Side-chain replacements in a minibinder against an SRPBCC family protein

The target is an SRPBCC family protein from a Nitrospirota bacterium.

Target sequence: MPEIKQSIVINAPASKVFELVTNPANWSRYVTNLVDVKGMSPDIPAKGSTFTYQYKMMGFKFEGKGTVTENVKDKSFSLSFESVVPIKEGYRFDDKGDGATEFSFYLEFGIPGPMGAIFDNRLIEKLSVMDAKNILEKIKAMCEWS

Starting binder, the first template: GGINALPRYATLTTFRPMKEAGGFDWKKLQDKIKKMLGDPIKVTLDPDVSEEETEKEAEKNLKEFEKVAKQ

Co-folded model of the target and the binder:
Amino acid sequence: MPEIKQSIVINAPASKVFELVTNPANWSRYVTNLVDVKGMSPDIPAKGSTFTYQYKMMGFKFEGKGTVTENVKDKSFSLSFESVVPIKEGYRFDDKGDGATEFSFYLEFGIPGPMGAIFDNRLIEKLSVMDAKNILEKIKAMCEWS
Amino acid sequence: GGINALPRYATLTTFRPMKEAGGFDWKKLQDKIKKMLGDPIKVTLDPDVSEEETEKEAEKNLKEFEKVAKQ
């Protein structure tokens, strides 16, 4: 089961980082190839709220549904995505004092053993780490530029 | 915001052998990607991108994909 963790220190309060990350209007600014977030339930971004995302890449559009599975103000925010390979995504916000936050990103793919013949876990993990590092740098820049 | 690794993986791993076989067909590629990702994820052609632009983008992404595979 691939699990990744990537972290970055952001020179901004945890509340600022949390507000940015939990607002769907911001996601397309830092999530690679994300072009739209729509169909949001009225209670977004509360635990149990839902949304539809759209990615565009290599001549295709990919559209799916996500659910907020955890929302603890200024501490954690988690999502799950509808897929044949269940995808869980988590964010942690650790106040470091002095106006800085350690921001952590977690990603887990629930690939069943039989599907390992189709999905190369090691390669998916490497792709995810590359993408995660890019996303984290963008979030850092957005938080610190204000 | 989530990670797009699964759609990118599915597209590139399907694209490469089809290109090597010389029988490239965007609708066949779409169908294979759909089978791999399943019904919960809708996969459609992007009307805003030409076949030429798509092939160029896919070849660029394939080079990066192969670099990642070697690491």

All structures and effects described here are computed predictions, with no experiment behind them.

The first mutant changes the binder by A to R at position 5, P to K at position 7 and D to H at position 46. In the template, A5 rests against target L127 and S128, P7 meets target M57 and F62, and D46 forms a salt bridge with target K56. Incorporating these replacements is predicted to reduce affinity sharply. No reliable complex emerges, but long cationic side chains probably suit these largely nonpolar sites poorly, and histidine lacks the charge that attracts K56.

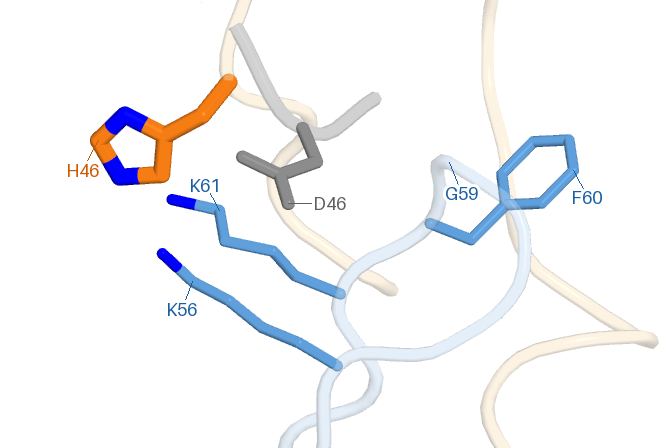
D to H at position 46, overlaid on the template's pose near target K56, G59, F60 and K61, with the old side chain gray, the new one orange and target residues blue. The close-ups each come from a single predicted structure, whose polar contacts are dashed; the text follows the consensus of the predictions, so the two can differ.

Next come N to Y at position 4, M to V at position 36 and N to W at position 61. N4 hydrogen-bonds to the target's T32 backbone, M36 covers target I118 and F119, and N61 touches target M58. The mutant's predicted affinity comes out far behind the template's. Y4 loses the hydrogen bond, the shorter V36 no longer reaches I118, and W61 adds target M57. Binder A5 and L6 also lose contacts, suggesting that the added bulk unseats the first helix.

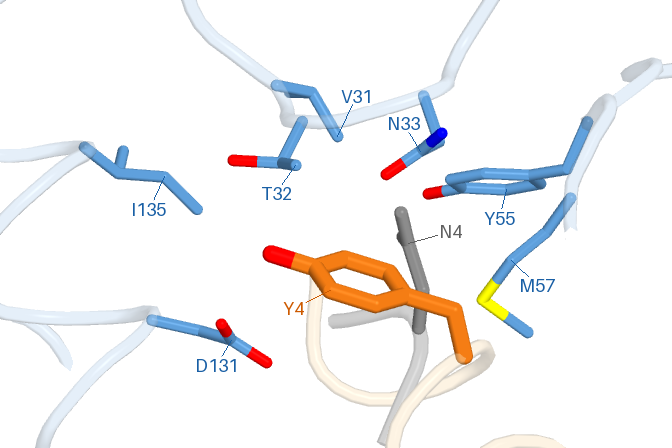
N to Y at position 4, near target T32, Y55 and D131.

Another mutant combines R to Q at position 8, L to F at position 45 and F to D at position 65. R8 hydrogen-bonds to target N33, L45 touches target F60, and F65 lies against target L123 and L127. In the model, this set seems to hurt binding badly. Q8 loses the N33 bond, F45 keeps F60, and D65 retains only L127. A carboxylate facing leucines is a likely cost, though it is not isolated.

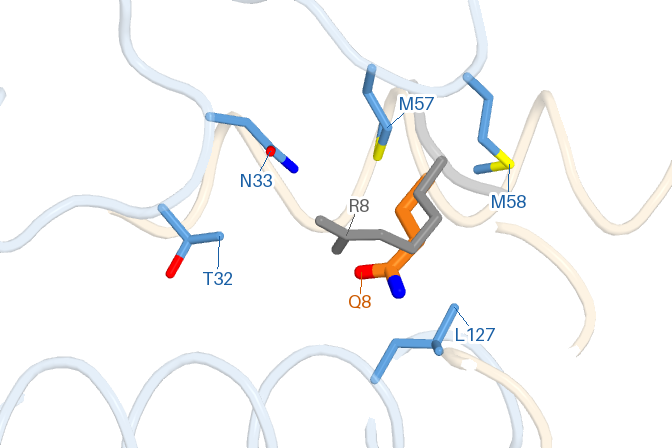
R to Q at position 8, near target N33, M57 and M58.

Now take L to V at position 12, M to I at position 36 and L to V at position 45. The old residues touch, respectively, target M58, the I118 and F119 pair, and F60. Following these replacements, the target is expected to be bound far more weakly than by the template. The complex is too uncertain to read. All three stay hydrophobic, but beta-branched side chains have less reach here and are less favorable in helices.

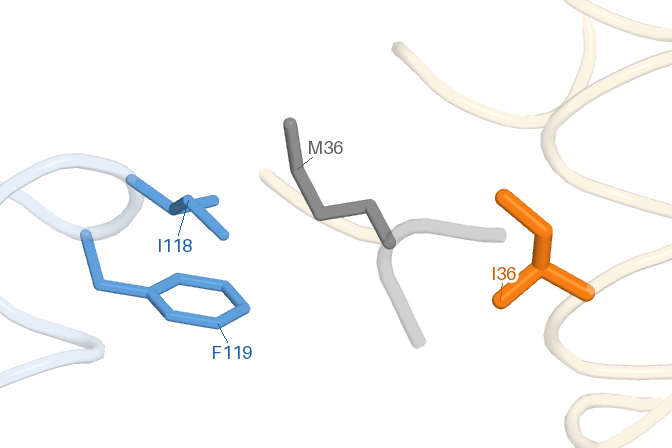
M to I at position 36, overlaid on the template's pose near target I118 and F119.

The following mutant carries P to E at position 40, I to M at position 41 and D to Y at position 48. P40 adjoins target E82 and S83, I41 touches target F62, and D48 forms a salt bridge with target K56. Incorporating them is predicted to reduce affinity, plainly but not drastically. E40 and M41 keep the old partners, while Y48 makes no lasting contact, so the missing salt bridge is a plausible cause.

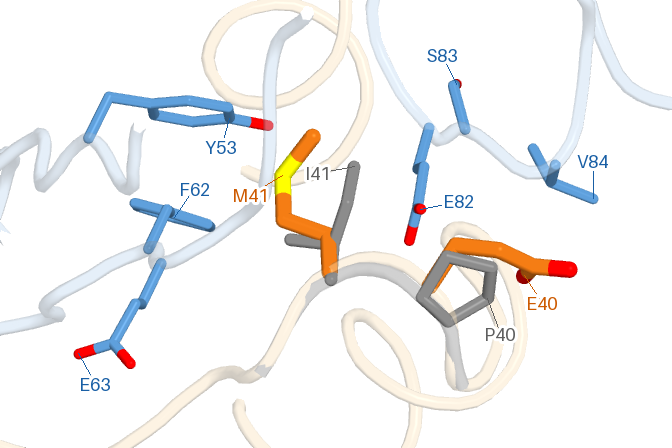
P to E at position 40 and I to M at position 41, near target F62, E82 and S83.

In the first helix, consider I to S at position 3, L to Q at position 6 and T to Y at position 11. I3 contacts target F105 and L107, L6 contacts target V85 and F119, and T11 contacts target M58 and F60. Computed affinity falls far behind the template's. The binder's placement is uncertain, but polar residues at positions 3 and 6 probably give up hydrophobic burial.

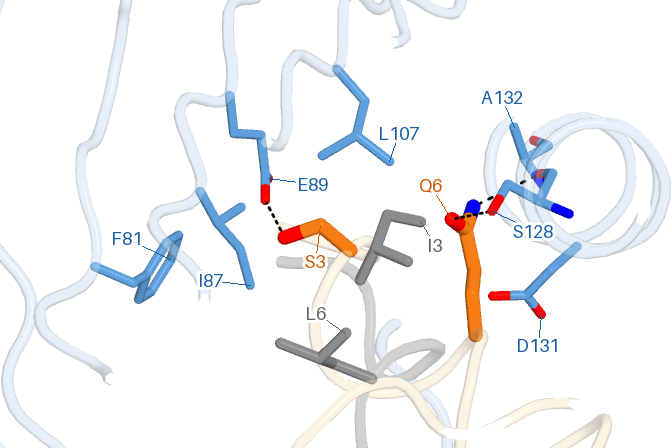
I to S at position 3 and L to Q at position 6, near target F81, I87 and L107.

Next are Y to K at position 9, I to V at position 41 and K to L at position 42. Y9 lies among target F119, L123, I124 and L127 and hydrogen-bonds to the backbone of target I118 and D120. I41 touches target F62, and K42 pairs backbones with target E63. These replacements seem very harmful to predicted binding. No dependable structure results, though lysine is unlikely to reproduce tyrosine's combination of a flat ring and a bonding hydroxyl.

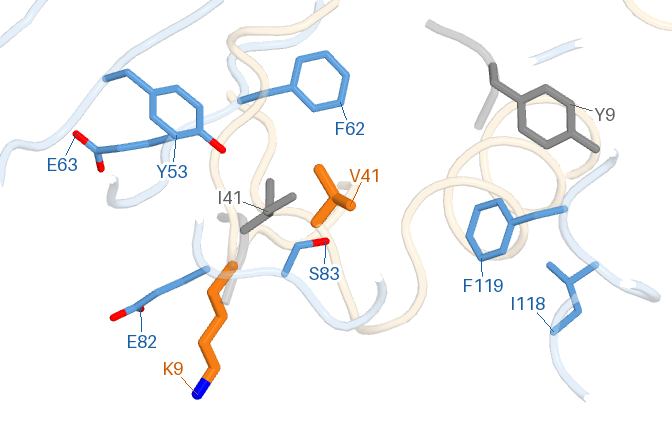
Y to K at position 9 and I to V at position 41, overlaid on the template's pose near target F62, I118 and F119.

A further mutant has T to I at position 11, L to N at position 12 and L to V at position 29. T11 touches target M58 and F60, L12 touches M58, and L29 touches F60. The target is expected to be held much less well than by the template. I11 adds target M57 and F62, and V29 keeps F60, but N12 only grazes M58. Binder A58 also leaves that methionine, so poorer coverage of it may outweigh the gains.

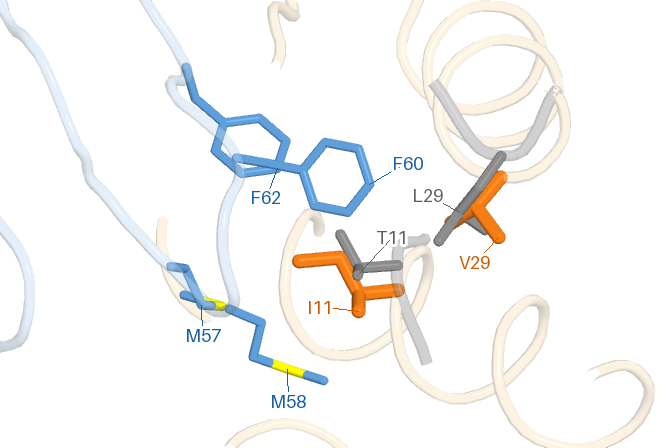
T to I at position 11 and L to V at position 29, near target M57, M58, F60 and F62.

Now combine I to M at position 3, L to Q at position 6 and L to F at position 45. I3 meets target F105 and L107, L6 meets target V85 and F119, and L45 meets target F60. Incorporating these is predicted to lower affinity greatly, and the binding mode is unresolved. Position 3 stays nonpolar this time, which casts suspicion on Q6, although F45 has also appeared in a weaker mutant.

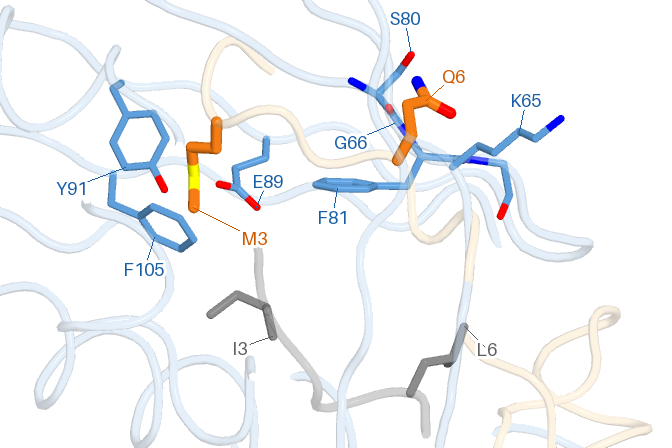
I to M at position 3 and L to Q at position 6, overlaid on the template's pose near target F81, E89 and F105.

The next set is A to R at position 5, D to L at position 48 and K to D at position 70. A5 sits against target L127 and S128, D48 pairs with target K56, and K70 has no stable partner on the target. Modelled affinity trails the template's by a wide margin. Without a trustworthy complex, the likely explanations are crowding by arginine and leucine's inability to form a salt bridge.

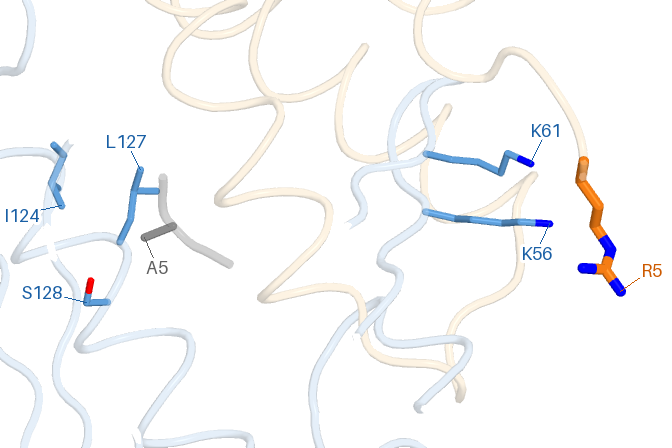
A to R at position 5, overlaid on the template's pose near target I124, L127 and S128.

Then come L to R at position 12, D to V at position 46 and V to I at position 68. L12 touches target M58, D46 pairs with target K56, and V68 touches target K126 and M130. The combination seems to damage predicted binding severely. Its contacts cannot be assigned, but it puts a charge beside a methionine and removes one beside a lysine, both plausibly unfavorable.

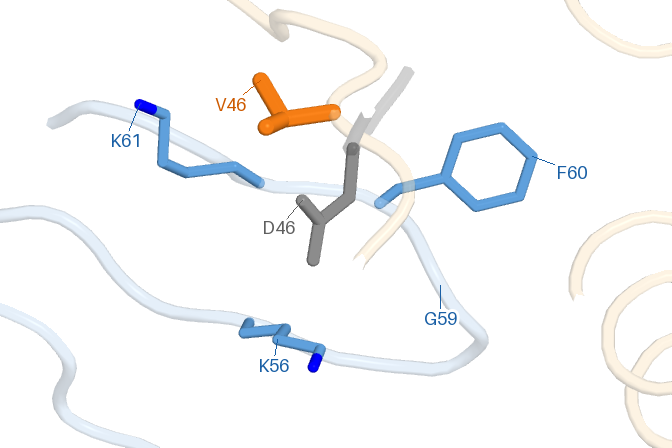
D to V at position 46, near target K56, G59, F60 and K61.

Another mutant brings G to M at position 1, P to Y at position 7 and V to E at position 43. G1 hydrogen-bonds through its backbone to target Y91, P7 touches target M57 and F62, and V43 touches target F60 and F62. The target is predicted to be bound far worse than by the template. M1 finds target F105, A132 and I135, but Y7 and E43 both lose F62. Uncovering that ring and placing an acid against F60 probably cost more than M1 supplies.

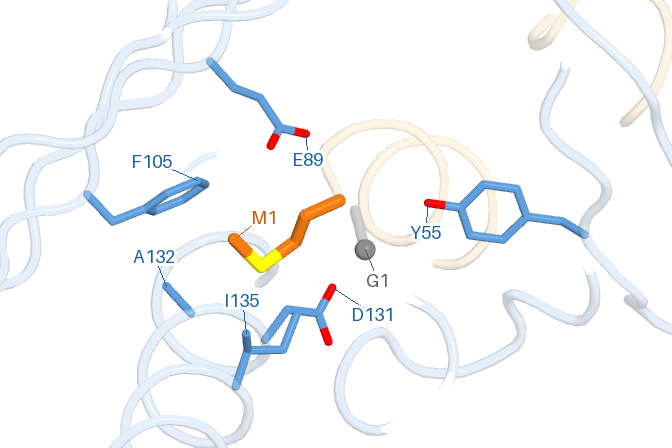
G to M at position 1, with the old binder overlaid on the new pose near target F105, A132 and I135.

Consider G to A at position 1, I to M at position 33 and G to A at position 38. G1 bonds to target Y91, I33 contacts target F60 and F62, and G38 just brushes target V84. Incorporating these is expected to cut affinity steeply. A1 bonds instead to target Y55 and E89, M33 keeps both rings, A38 has no lasting partner, and binder A5 and L6 lose contacts. These shifts hardly explain so large a drop; the glycines may allow backbone shapes that alanine disfavors.

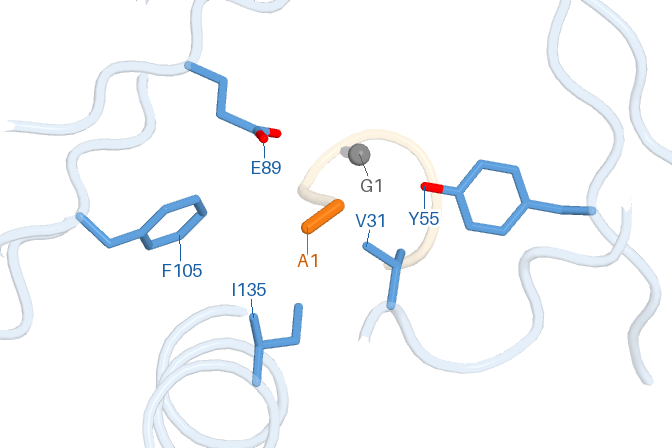
G to A at position 1, with the old binder overlaid on the new pose near target Y55, E89 and F105.

Next, try I to K at position 41, D to N at position 46 and E to Q at position 57. I41 touches target F62, D46 pairs with target K56, and E57 hydrogen-bonds to the target's M58 backbone. Predicted affinity ends up far below the template's, with no well-defined complex. Like histidine and valine before it, asparagine removes the negative charge at position 46, which may matter, as may a lysine facing F62.

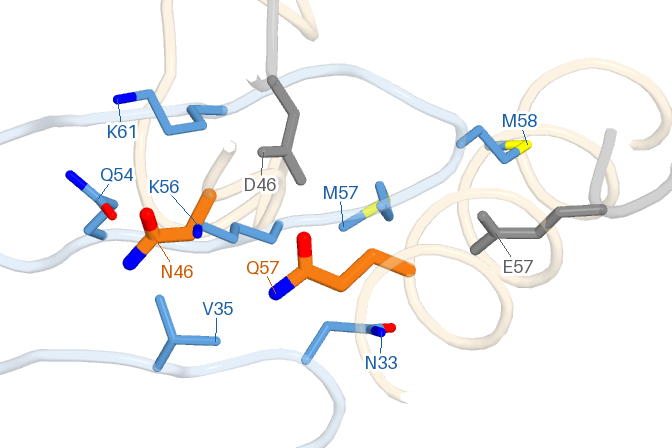
D to N at position 46 and E to Q at position 57, overlaid on the template's pose near target K56, M57 and M58.

The following mutant has K to H at position 42, T to Y at position 54 and A to F at position 69. K42 pairs backbones with target E63, T54 contacts target M58 and G59, and A69 lightly touches target L123 and K126. By prediction, these seem to weaken binding greatly. H42 keeps the pairing and F69 engages L123, but Y54 only skims its partners. Its ring may be too large to sit close to this target loop.

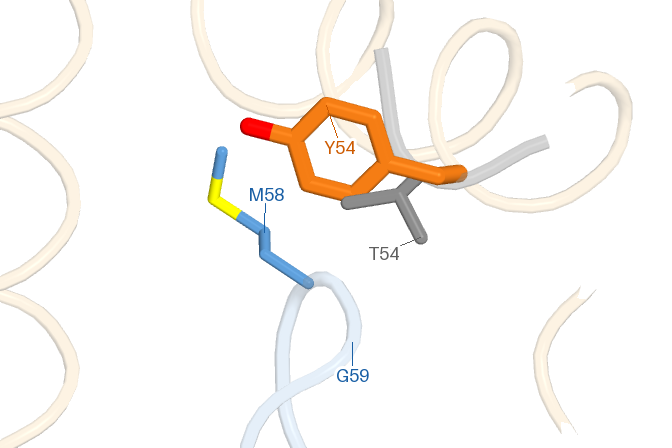
T to Y at position 54, near target M58 and G59.

Now take L to P at position 12, Q to N at position 30 and Q to T at position 71. L12 touches target M58, Q30 touches target F60, and Q71 bonds through its backbone to target K126. The target is expected to be bound much more weakly than by the template. No credible arrangement is found. Proline lacks the amide hydrogen needed within a helix and may distort this one.

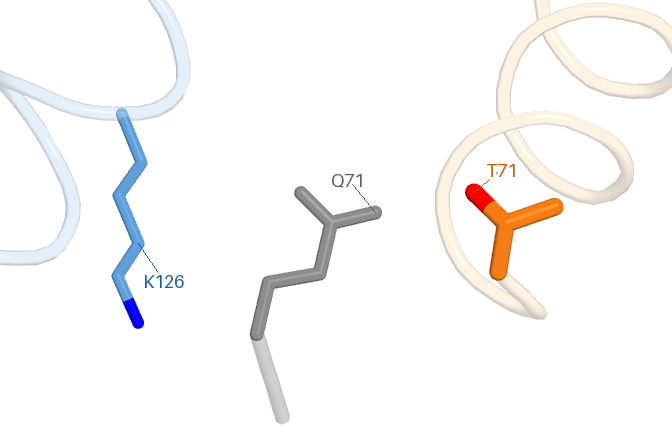
Q to T at position 71, overlaid on the template's pose near target K126.

Another set is I to Q at position 3, K to E at position 42 and F to I at position 65. I3 contacts target F105 and L107, K42 pairs backbones with target E63, and F65 covers target L123 and L127. Incorporating it is predicted to reduce affinity heavily. The structure is doubtful, but Q3 and I65 both offer less hydrophobic surface, and E42 could repel E63.

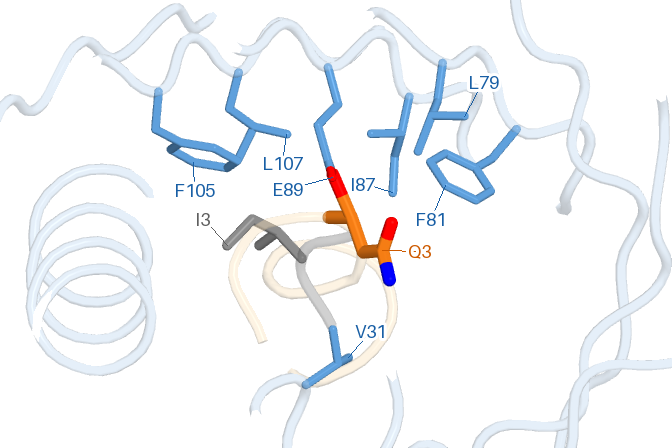
I to Q at position 3, near target F81, F105 and L107.

Next come N to Q at position 4, P to L at position 7 and V to T at position 68. N4 bonds to the target's T32 backbone, P7 touches target M57 and F62, and V68 touches target K126 and M130. Predicted affinity comes out clearly ahead, and this mutant becomes the template. Q4 keeps the T32 bond and adds one to target N33, L7 retains its partners and gains target Y55, and T68 preserves valine's contacts. A longer amide may reach further, while leucine, unlike lysine or tyrosine, may offer both the right size and a fully nonpolar surface. Neither effect is isolated.

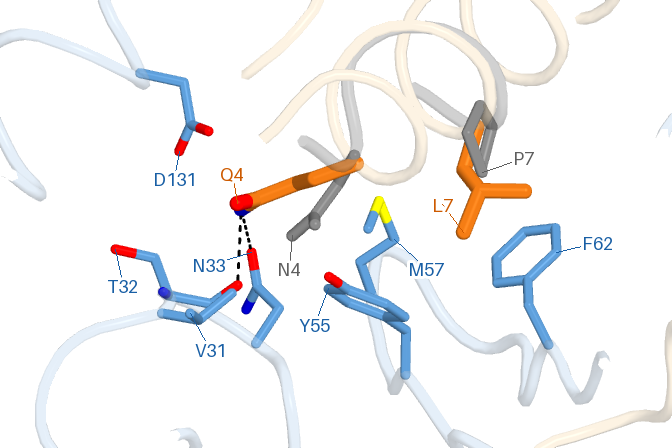
N to Q at position 4 and P to L at position 7, near target T32, N33, Y55, M57 and F62.

This template then receives R to Q at position 8, P to D at position 40 and A to N at position 58. R8 now only grazes target N33, M57, M58 and L127, P40 adjoins target E82 and S83, and binder A58 scarcely reaches target M58. The set seems to give predicted binding a clear lift and is carried forward. Q8 settles against target M58, and binder N58 hydrogen-bonds to its backbone. Binder G1 and G2 gain bonds to target S128, although Q4 loses its T32 bond. These gains may offset the like charges of D40 and target E82. Q8 also appeared in a much weaker mutant, so its value may depend on the accompanying replacements.

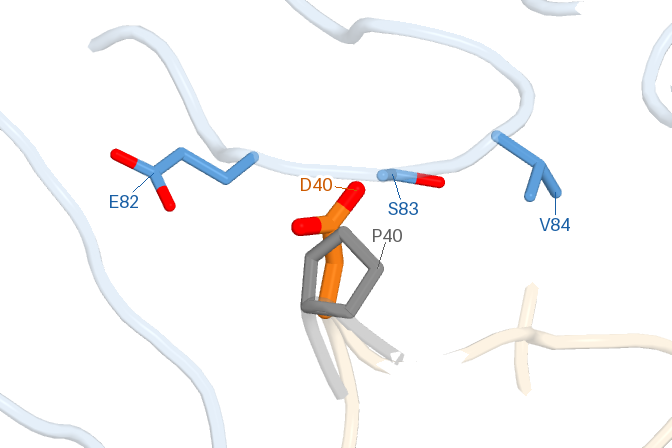
P to D at position 40, near target E82, S83 and V84.

The best design overall carries both accepted sets and is predicted to bind far better than the starting binder, with a confidently modelled interface.

Final binder: GGIQALLQYATLTTFRPMKEAGGFDWKKLQDKIKKMLGDDIKVTLDPDVSEEETEKENEKNLKEFEKTAKQ

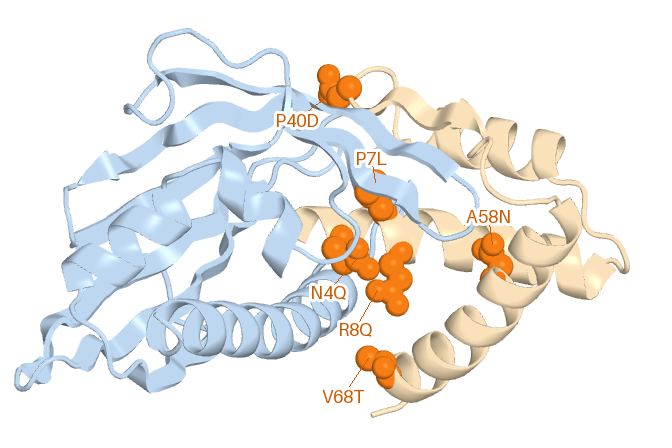
The final complex, with the target pale blue, the binder pale orange and side chains that differ from the start as orange spheres.

Since replacements always came in groups, preferences at single positions are inferences. The predictions favor a hydrophobic face on the binder's first helix: I3 against target Y53, Y55 and F81, a small A5 beside L127 and S128, L6 against I87 and F119, and L7 against Y55, M57 and F62. Binder Y9, M36 and F65 cover the target patch formed by I118, F119, L123 and L127. Target M58, F60 and F62 appear to want nonpolar cover, notably from binder L12, L29, I33, I41, V43 and L45.

Around these contacts, the predictions favor amides at binder positions 4 and 58 for hydrogen bonds, acids at positions 46 and 48 facing target K56, and a strand whose positions 42 and 44 pair backbones with target E63 and K61. They disfavor charged or polar residues at the hydrophobic anchors, shortening those anchors, large rings at positions 4, 7 and 54, proline at position 12, and loss of the acids beside K56.